User: An aspartate in a loop of the target, a response regulator receiver from Cupriavidus, draws two arginines of this nanobody at once. I want to understand the interface around it.

The target is MSHRTQLHDLTVYILEHAGPIRTRQLRLLKAVTGMQVVGAGTDAEADLPVLEALRPDIVLVGLRTGQSLRHVRLLTVKLPESTLIVLSNSGSALMRKACLRAGGSYCFDKTLEVDKLRTALLEISGTAPRSSEP

The starting nanobody is QVQLVESGGGLVQAGGSLRLSCAASGSTFSDYHMGWYRQAPGKQRDFLAVILTDGRAYYADSVKGRFTISRDNAKNTAYLQMNSLKVEDTAVYYCAAQLSSRRRDIYWGQGTQVTVSS

Predicted structure:
């Protein structure tokens, strides 16, 4: 079995409109080995063509206050192979359950649960496939 | 398997311009999305721009309006035009290629140094 973890990183795309929060997310991802940010934007629908072309392994989906889960549902359909990490301004159990039903793989409060986001990224990095796809 | 060679790096004064080239060989260039990344000492590799096989381009906020990615499929070459350069743009710049039919396999060039003096 060949060892290929050094040749190919998991790819990450960031959707976050708030500049300071996006900068923190970029810094967090730089600390996780085995991940490479391949793009960033503010709006899932506007970026859908590049998202469909790049097919990132992970999408960080930052929701604005009051934003519906429509973009989470859209990305679930259009990027079925991507892990969606939904980042919202609410940590309520109701919001978390709604995000997961919409197709999010993870759902965290973007300001209060940064440690949980870090842990999830480290877990995903540690369980990444050991061989590249053909 | 695609091979990539960057060129056009060098020393440039702040406010100046530089054009990087990425020559591709060993595969059908038109099937690849092409990207530019950079890495400053002690930092991770940062995404700058990508140009899709159909010519649509997307940019990181930090370079939007200053940098332009383009491609010339007849010459198997991607370009990064860098204007209004700042000292913080100092880095090794890497060209990347991703076959449009695959999601993970990113092929990298060896990099070209860009140094912006104040």
């Amino acid at each position: 079995m060949s060892h290929r973890t050094q040749l190919h990183d998991l790819t990450v795309y960031i959707l976050e409109h708030a500049g300071p929060i996006r900068t923190r997310q970029l810094r967090l991802l730089k600390a996780v080995t085995g991940m490479q940010v391949v793009g960033a934007g503010t709006d899932a629908e506007a970026d859908l063509p590049v998202l469909e072309a790049l097919r990132p392994d992970i999408v960080l989906v930052g929701l604005r206050t009051g934003q519906s889960l429509r973009h989470v549902r859209l990305l679930t359909v259009k990027l079925p192979e991507s892990t969606l990490i939904v980042l919202s301004n609410s940590g309520s159990a109701l919001m978390r359950k709604a995000c997961l039903r919409a197709g999010g793989s993870y759902c965290f409060d973007k300001t209060l649960e940064v440690d949980k986001l870090r842990t999830a990224l480290l877990e995903i990095s540690g369980t990444a496939p050991r061989s590249s796809e053909p | 398997q695609v091979q990539l060679v960057e060129s056009g790096g060098g020393l440039v004064q702040a406010g100046g311009s530089l054009r990087l080239s990425c020559a591709a060989s060993g595969s059908t260039f038109s099937d690849y999305h092409m990207g530019w990344y950079r890495q400053a000492p002690g930092k991770q590799r940062d995404f700058l721009a990508v140009i899709l096989t159909d010519g649509r381009a997307y940019y990181a906020d930090s370079v939007k309006g200053r940098f332009t990615i383009s491609r010339d499929n007849a010459k198997n070459t991607a370009y990064l035009q860098m204007n209004s350069l700042k000292v913080e743009d100092t880095a090794v710049y890497y060209c990347a290629a991703q076959l449009s039919s695959r999601r993970r396999d990113i092929y990298w060039g060896q990099g070209t140094q860009v140094t912006v003096s104040s």

Expert: That aspartate is the target's D57, paired with R103 and R104 in the binder's CDR3. Numbering is sequential, without an antibody scheme. Every structure and outcome here is computed, not measured. Each variant is compared with the reference, the best design so far.

User: What do Y58->M, S100->W and R103->W do together?

Expert: The variant is a much poorer predicted binder, with no reliable placement on the target. It gives up the binder's Y58 against target V50, and R103's salt bridges to target D57 and E81. It also adds bulk at S100, which had no steady contact. Any of these could be responsible.

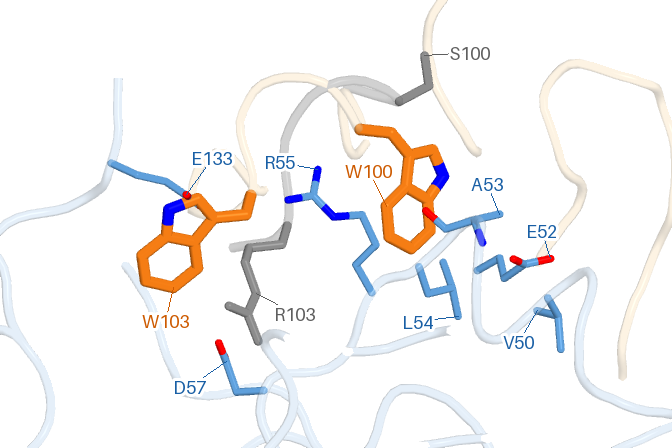
R103->W and S100->W on the earlier pose near target R55 and D57, with old side chains gray, new ones orange and target residues blue. Here and below, any dashes link polar atoms that lie close in one sampled model; the discussion ignores those that don't recur across predictions.

User: And I106->T alone, in CDR3?

Expert: Predicted binding is far weaker, and the pose becomes uncertain. The binder's I106 rests against target V38. Threonine is smaller and more polar, so it probably covers that hydrophobic side chain poorly.

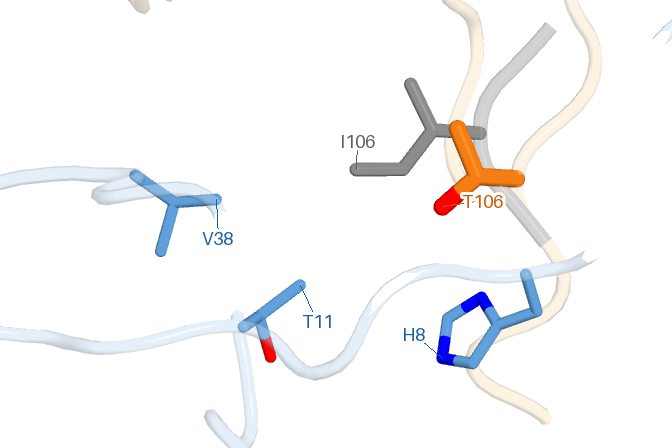
I106->T beside target H8, T11 and V38.

User: What about L52->F and R56->S in CDR2, with I106->L?

Expert: Predicted binding is greatly reduced. In the reference, the binder's L52 meets target A53, R56 grazes target P49, and I106 meets target V38. The variant has no dependable pose to show which change matters.

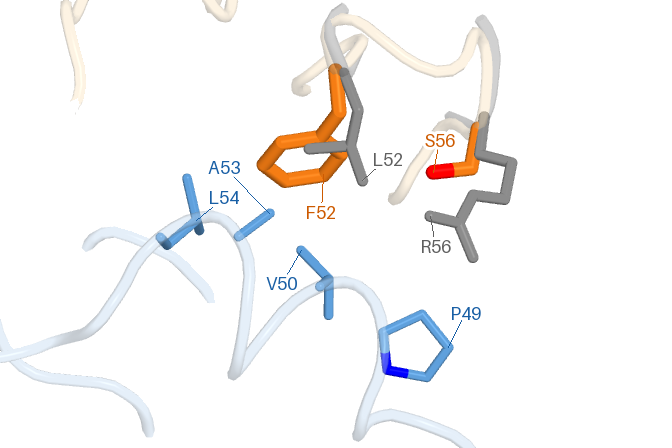
L52->F and R56->S on the earlier pose near target P49, V50 and A53.

User: How do L52->V and R102->F fare?

Expert: The pair is expected to reduce affinity sharply, and no clear pose emerges. Valine shortens the side chain reaching target A53, while phenylalanine replaces an arginine that only brushed target R55. Their effects cannot be separated.

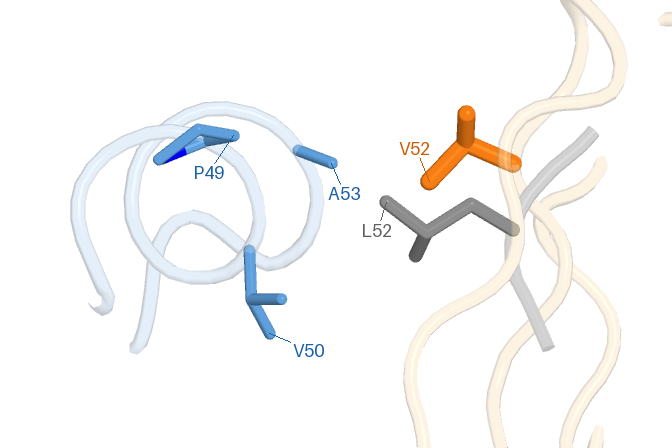
L52->V near target P49, V50 and A53.

User: Suppose the changes are L52->G and Q98->K.

Expert: That is a far poorer predicted binder, without a settled pose. Glycine removes the side chain lying against target A53. In CDR3, lysine replaces a glutamine that hydrogen bonds to the backbone of target L54, so two contacts are at risk.

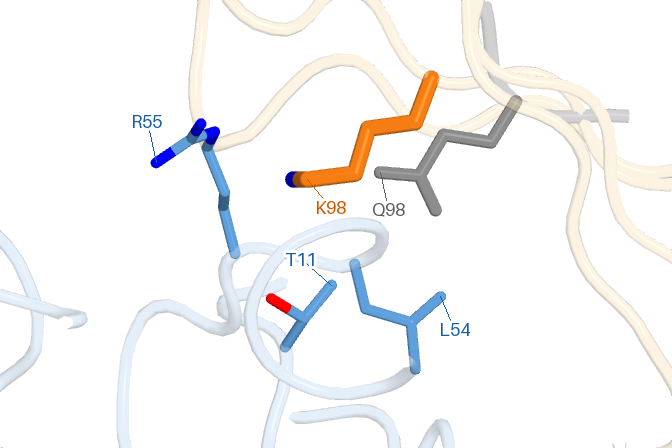
Q98->K near target T11, L54 and R55.

User: What happens with H33->W, R102->E and I106->W?

Expert: Predicted binding is much weaker, and the placement is unreliable. H33, in the binder's CDR1, lies against target A53 and hydrogen bonds to its backbone. Tryptophans there and beside target V38 may be too large, though the charge reversal near target R55 could also contribute.

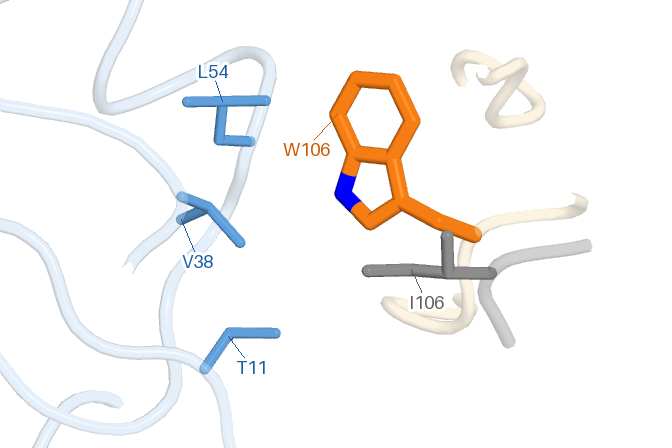
I106->W near target T11, V38 and L54.

User: And Q98->Y with R103->K?

Expert: Predicted binding is reduced, with the pose in doubt. Tyrosine may not reproduce Q98's bond to the backbone of target L54. Lysine keeps the charge facing target D57 and E81, but lacks arginine's broad hydrogen-bonding tip. Either could matter.

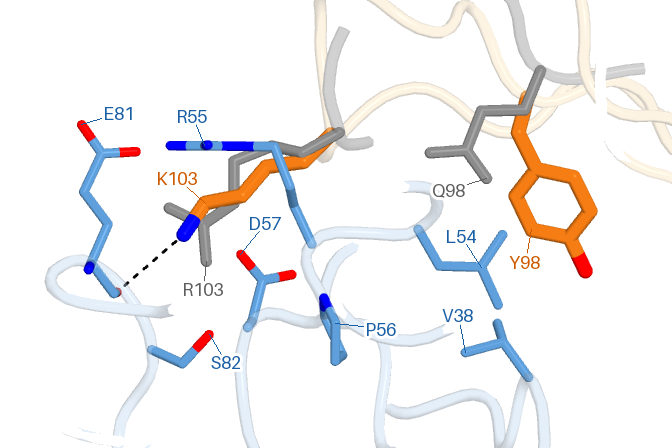
R103->K and Q98->Y near target L54, R55, D57 and E81.

User: What does R103->I with D105->Q give?

Expert: Predicted binding is essentially unchanged, so the reference stays. The binder's I103 loses both salt bridges and only skims target R55, while Q105 leans on target H8 in place of a hydrogen bond. The pose shifts and the binder's R104 gains a salt bridge to target E81, which may compensate.

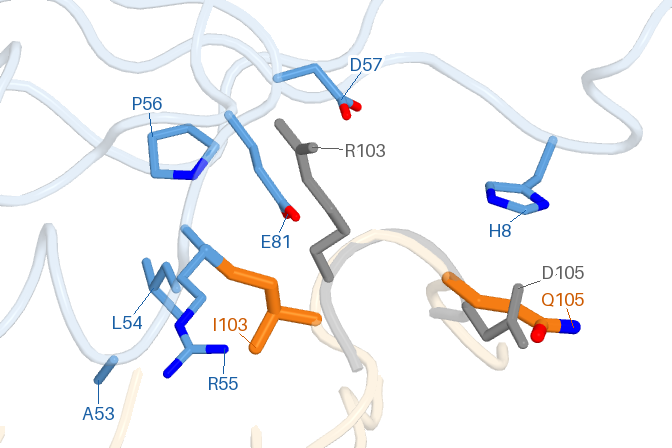
R103->I and D105->Q near target H8, R55, D57 and E81.

User: How about H33->L, L52->A and S100->R?

Expert: This variant is a poorer predicted binder. The binder's L33 still touches target A53 but cannot bond to its backbone, and A52 has no steady contact. R100 gains a backbone hydrogen bond to target R55, and R104 meets target L10. However, R100 and R103 both bring positive charge close to that target arginine, and repulsion plausibly adds to the losses.

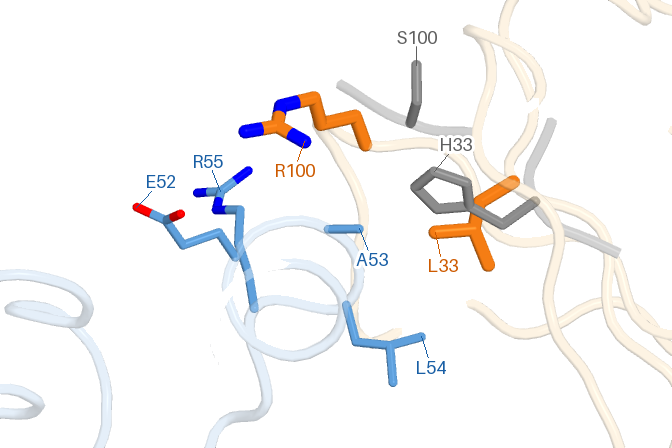
H33->L and S100->R near target A53, L54 and R55.

User: What comes of L52->Y and S100->D?

Expert: Predicted binding is greatly reduced, with no trustworthy pose. Tyrosine may crowd target A53 where leucine fitted, but the new charge at binder position 100, previously without a steady contact, could also be responsible.

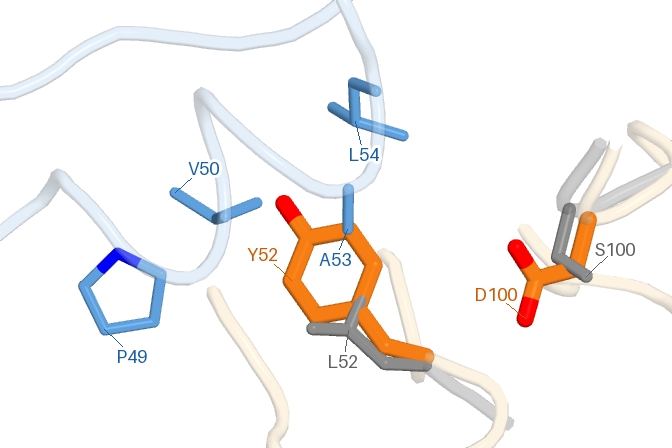
L52->Y and S100->D on the earlier pose near target P49, A53 and L54.

User: And L52->I alone?

Expert: Predicted binding is improved, and this becomes the reference. Isoleucine keeps the contact with target A53, while the binder's H33 now reaches target L54 and R56 settles against target P49. The same hydrophobic volume, branched closer to the backbone, seems to seat its neighbours better on this helix.

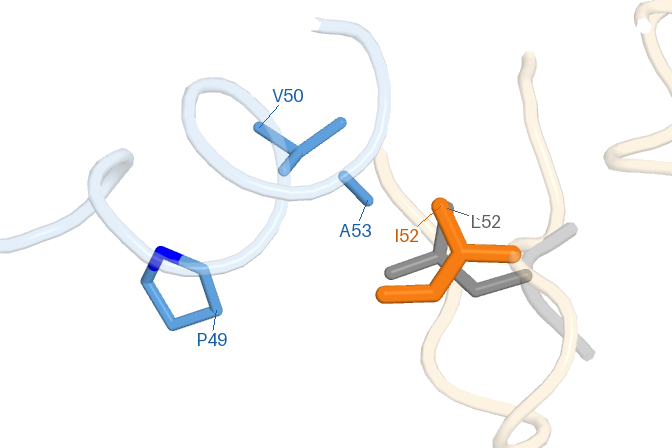
L52->I near target P49, V50 and A53.

User: From there, what do I52->K and I106->L do?

Expert: They are expected to reduce affinity greatly, and the pose is unresolved. Lysine puts a charge against nonpolar target A53, a plausible cost. Leucine also reshapes a side chain that now lightly touches target T11 and V38, so neither change is isolated.

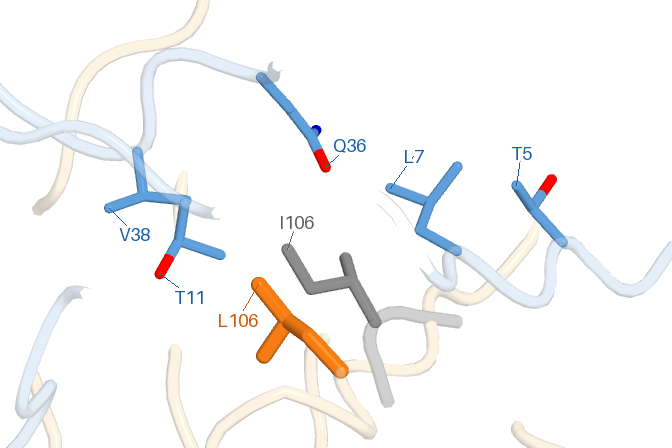
I106->L near target T11, Q36 and V38.

User: What about S101->D, in CDR3?

Expert: Predicted binding is weaker. Like the serine in the reference, aspartate only grazes target R55, forming no salt bridge. The binder's I106 sits closer against target T11, but the contacts do not explain the decline.

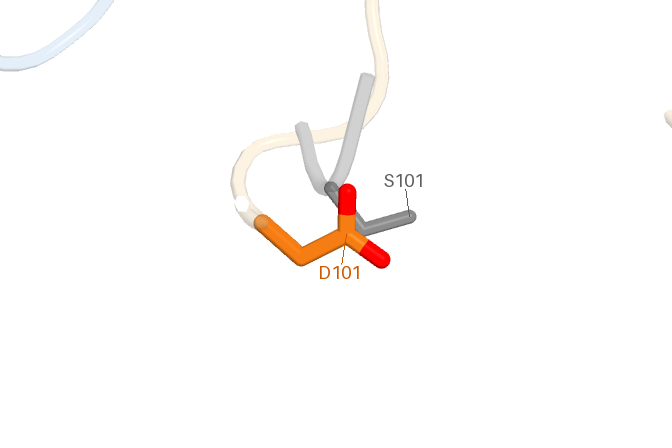
S101->D, with no target residue close enough to be drawn.

User: And I106->K?

Expert: It makes a much poorer predicted binder, with no convincing pose. A charged side chain replaces the light contact with target T11 and V38. Together with the threonine result, this suggests that the position needs to be nonpolar.

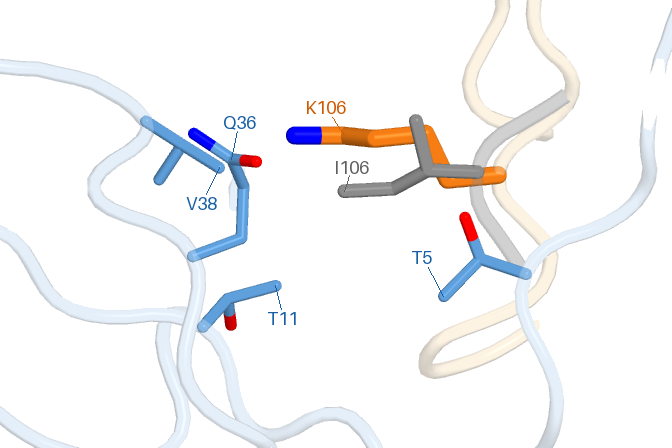
I106->K on the earlier pose near target T11, Q36 and V38.

User: How do H33->W and I52->W fare together?

Expert: Predicted binding is far weaker, and the placement is uncertain. Both original side chains meet target A53, and H33 also bonds to its backbone and touches target L54. Two large rings probably cannot share that space.

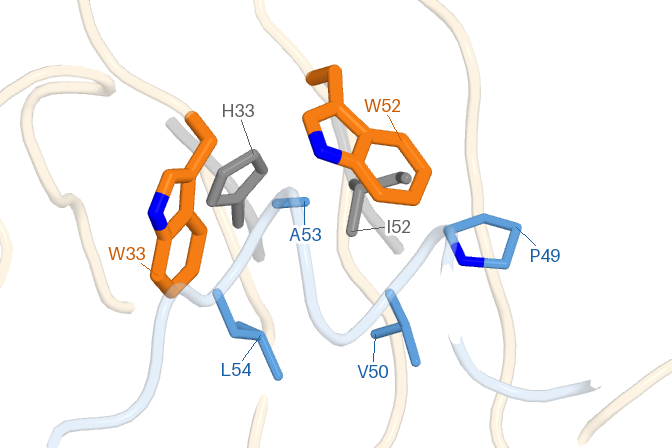
H33->W and I52->W near target V50, A53 and L54.

User: What if Y58->N, in CDR2, is paired with S101->D?

Expert: The variant is a better predicted binder, and both changes enter the reference. Asparagine keeps the contact with target V50 and adds hydrogen bonds to target Y13 and D47, while D101 still only brushes target R55. Since S101->D alone weakens predicted binding, Y58->N appears to supply the gain.

Its shorter side chain may let the binder settle closer. Binder Y37 bonds to the backbone of target V37, F47 reaches target A40, and binder V50 meets target L54. In exchange, Q98 and R103 lose their bonds to the backbone of target L54 and E81, and R104 no longer lies against target D57.

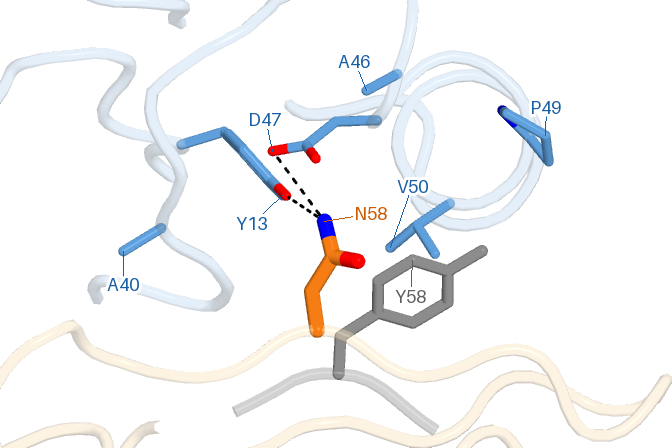
Y58->N near target Y13, D47 and V50.

User: What about D54->S and A57->T in CDR2, with I106->L?

Expert: This set is expected to enhance affinity, and all three are kept. The binder's position 54 still has no steady contact, and 57 still skims target V50. L106 adds target H8 to light contacts with T11, Q36 and V38, so leucine can be accommodated here.

Elsewhere, Q98 regains its bond to target L54, R103 rests against target E81, and Y37 trades its backbone bond for contact with target Q36. F47 loses its contact with target A40, and N58 its bond to target D47. These small shifts do not clearly explain the gain, and no single change can take the credit.

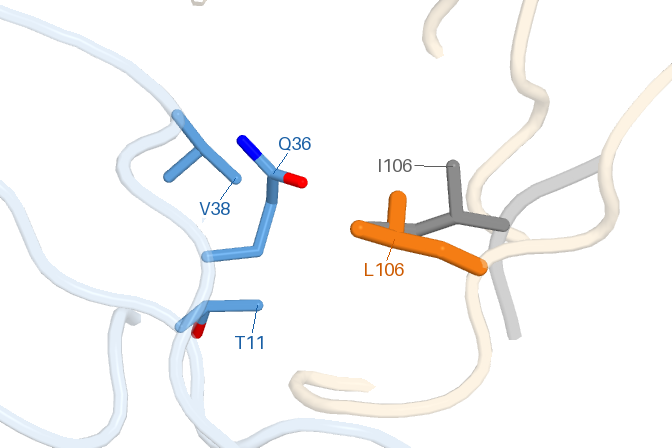
I106->L near target T11, Q36 and V38.

User: Which design is best overall?

Expert: That last variant, carrying L52->I, D54->S, A57->T, Y58->N, S101->D and I106->L. It is a far better predicted binder than the start, with a confidently modelled interface.

Its sequence is QVQLVESGGGLVQAGGSLRLSCAASGSTFSDYHMGWYRQAPGKQRDFLAVIITSGRTNYADSVKGRFTISRDNAKNTAYLQMNSLKVEDTAVYYCAAQLSDRRRDLYWGQGTQVTVSS

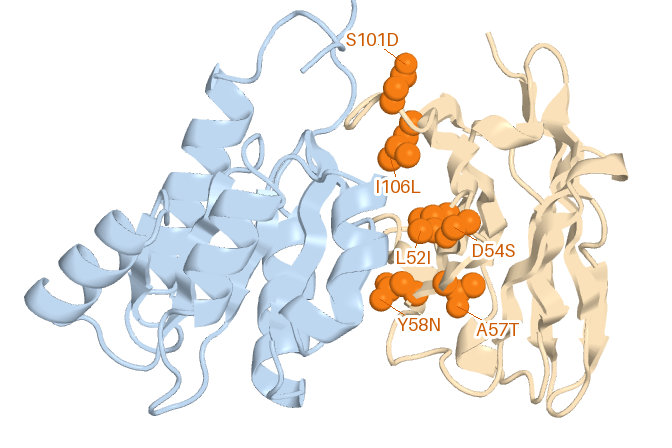
The final complex, with the target pale blue, the binder pale orange and side chains that differ from the start as orange spheres.

User: So what does this target want from a binder?

Expert: The predictions favor a close, moderately sized hydrophobic fit over the target's V50, A53 and L54. Isoleucine at binder position 52 supplies it, with H33 and Q98 bonding to the backbone alongside. At binder position 58 they favor asparagine, which ends up bonding to target Y13 and the backbone of A40.

The target's strand around V38 takes the binder's F47 and an aliphatic residue, isoleucine or leucine, at 106. Target D57 pairs with the binder's R103 and R104, although R103 can be replaced in one shifted pose. In the final model, binder framework residues R45, D46 and D61 add salt bridges to target D9, K30 and R22, but no variant tests them.

The predictions disfavor threonine or lysine at binder position 106. More tentatively, since these changes come in combinations, they argue against large rings at 33, 52 or 106, tiny or charged residues at 52, and extra positive charge beside target R55.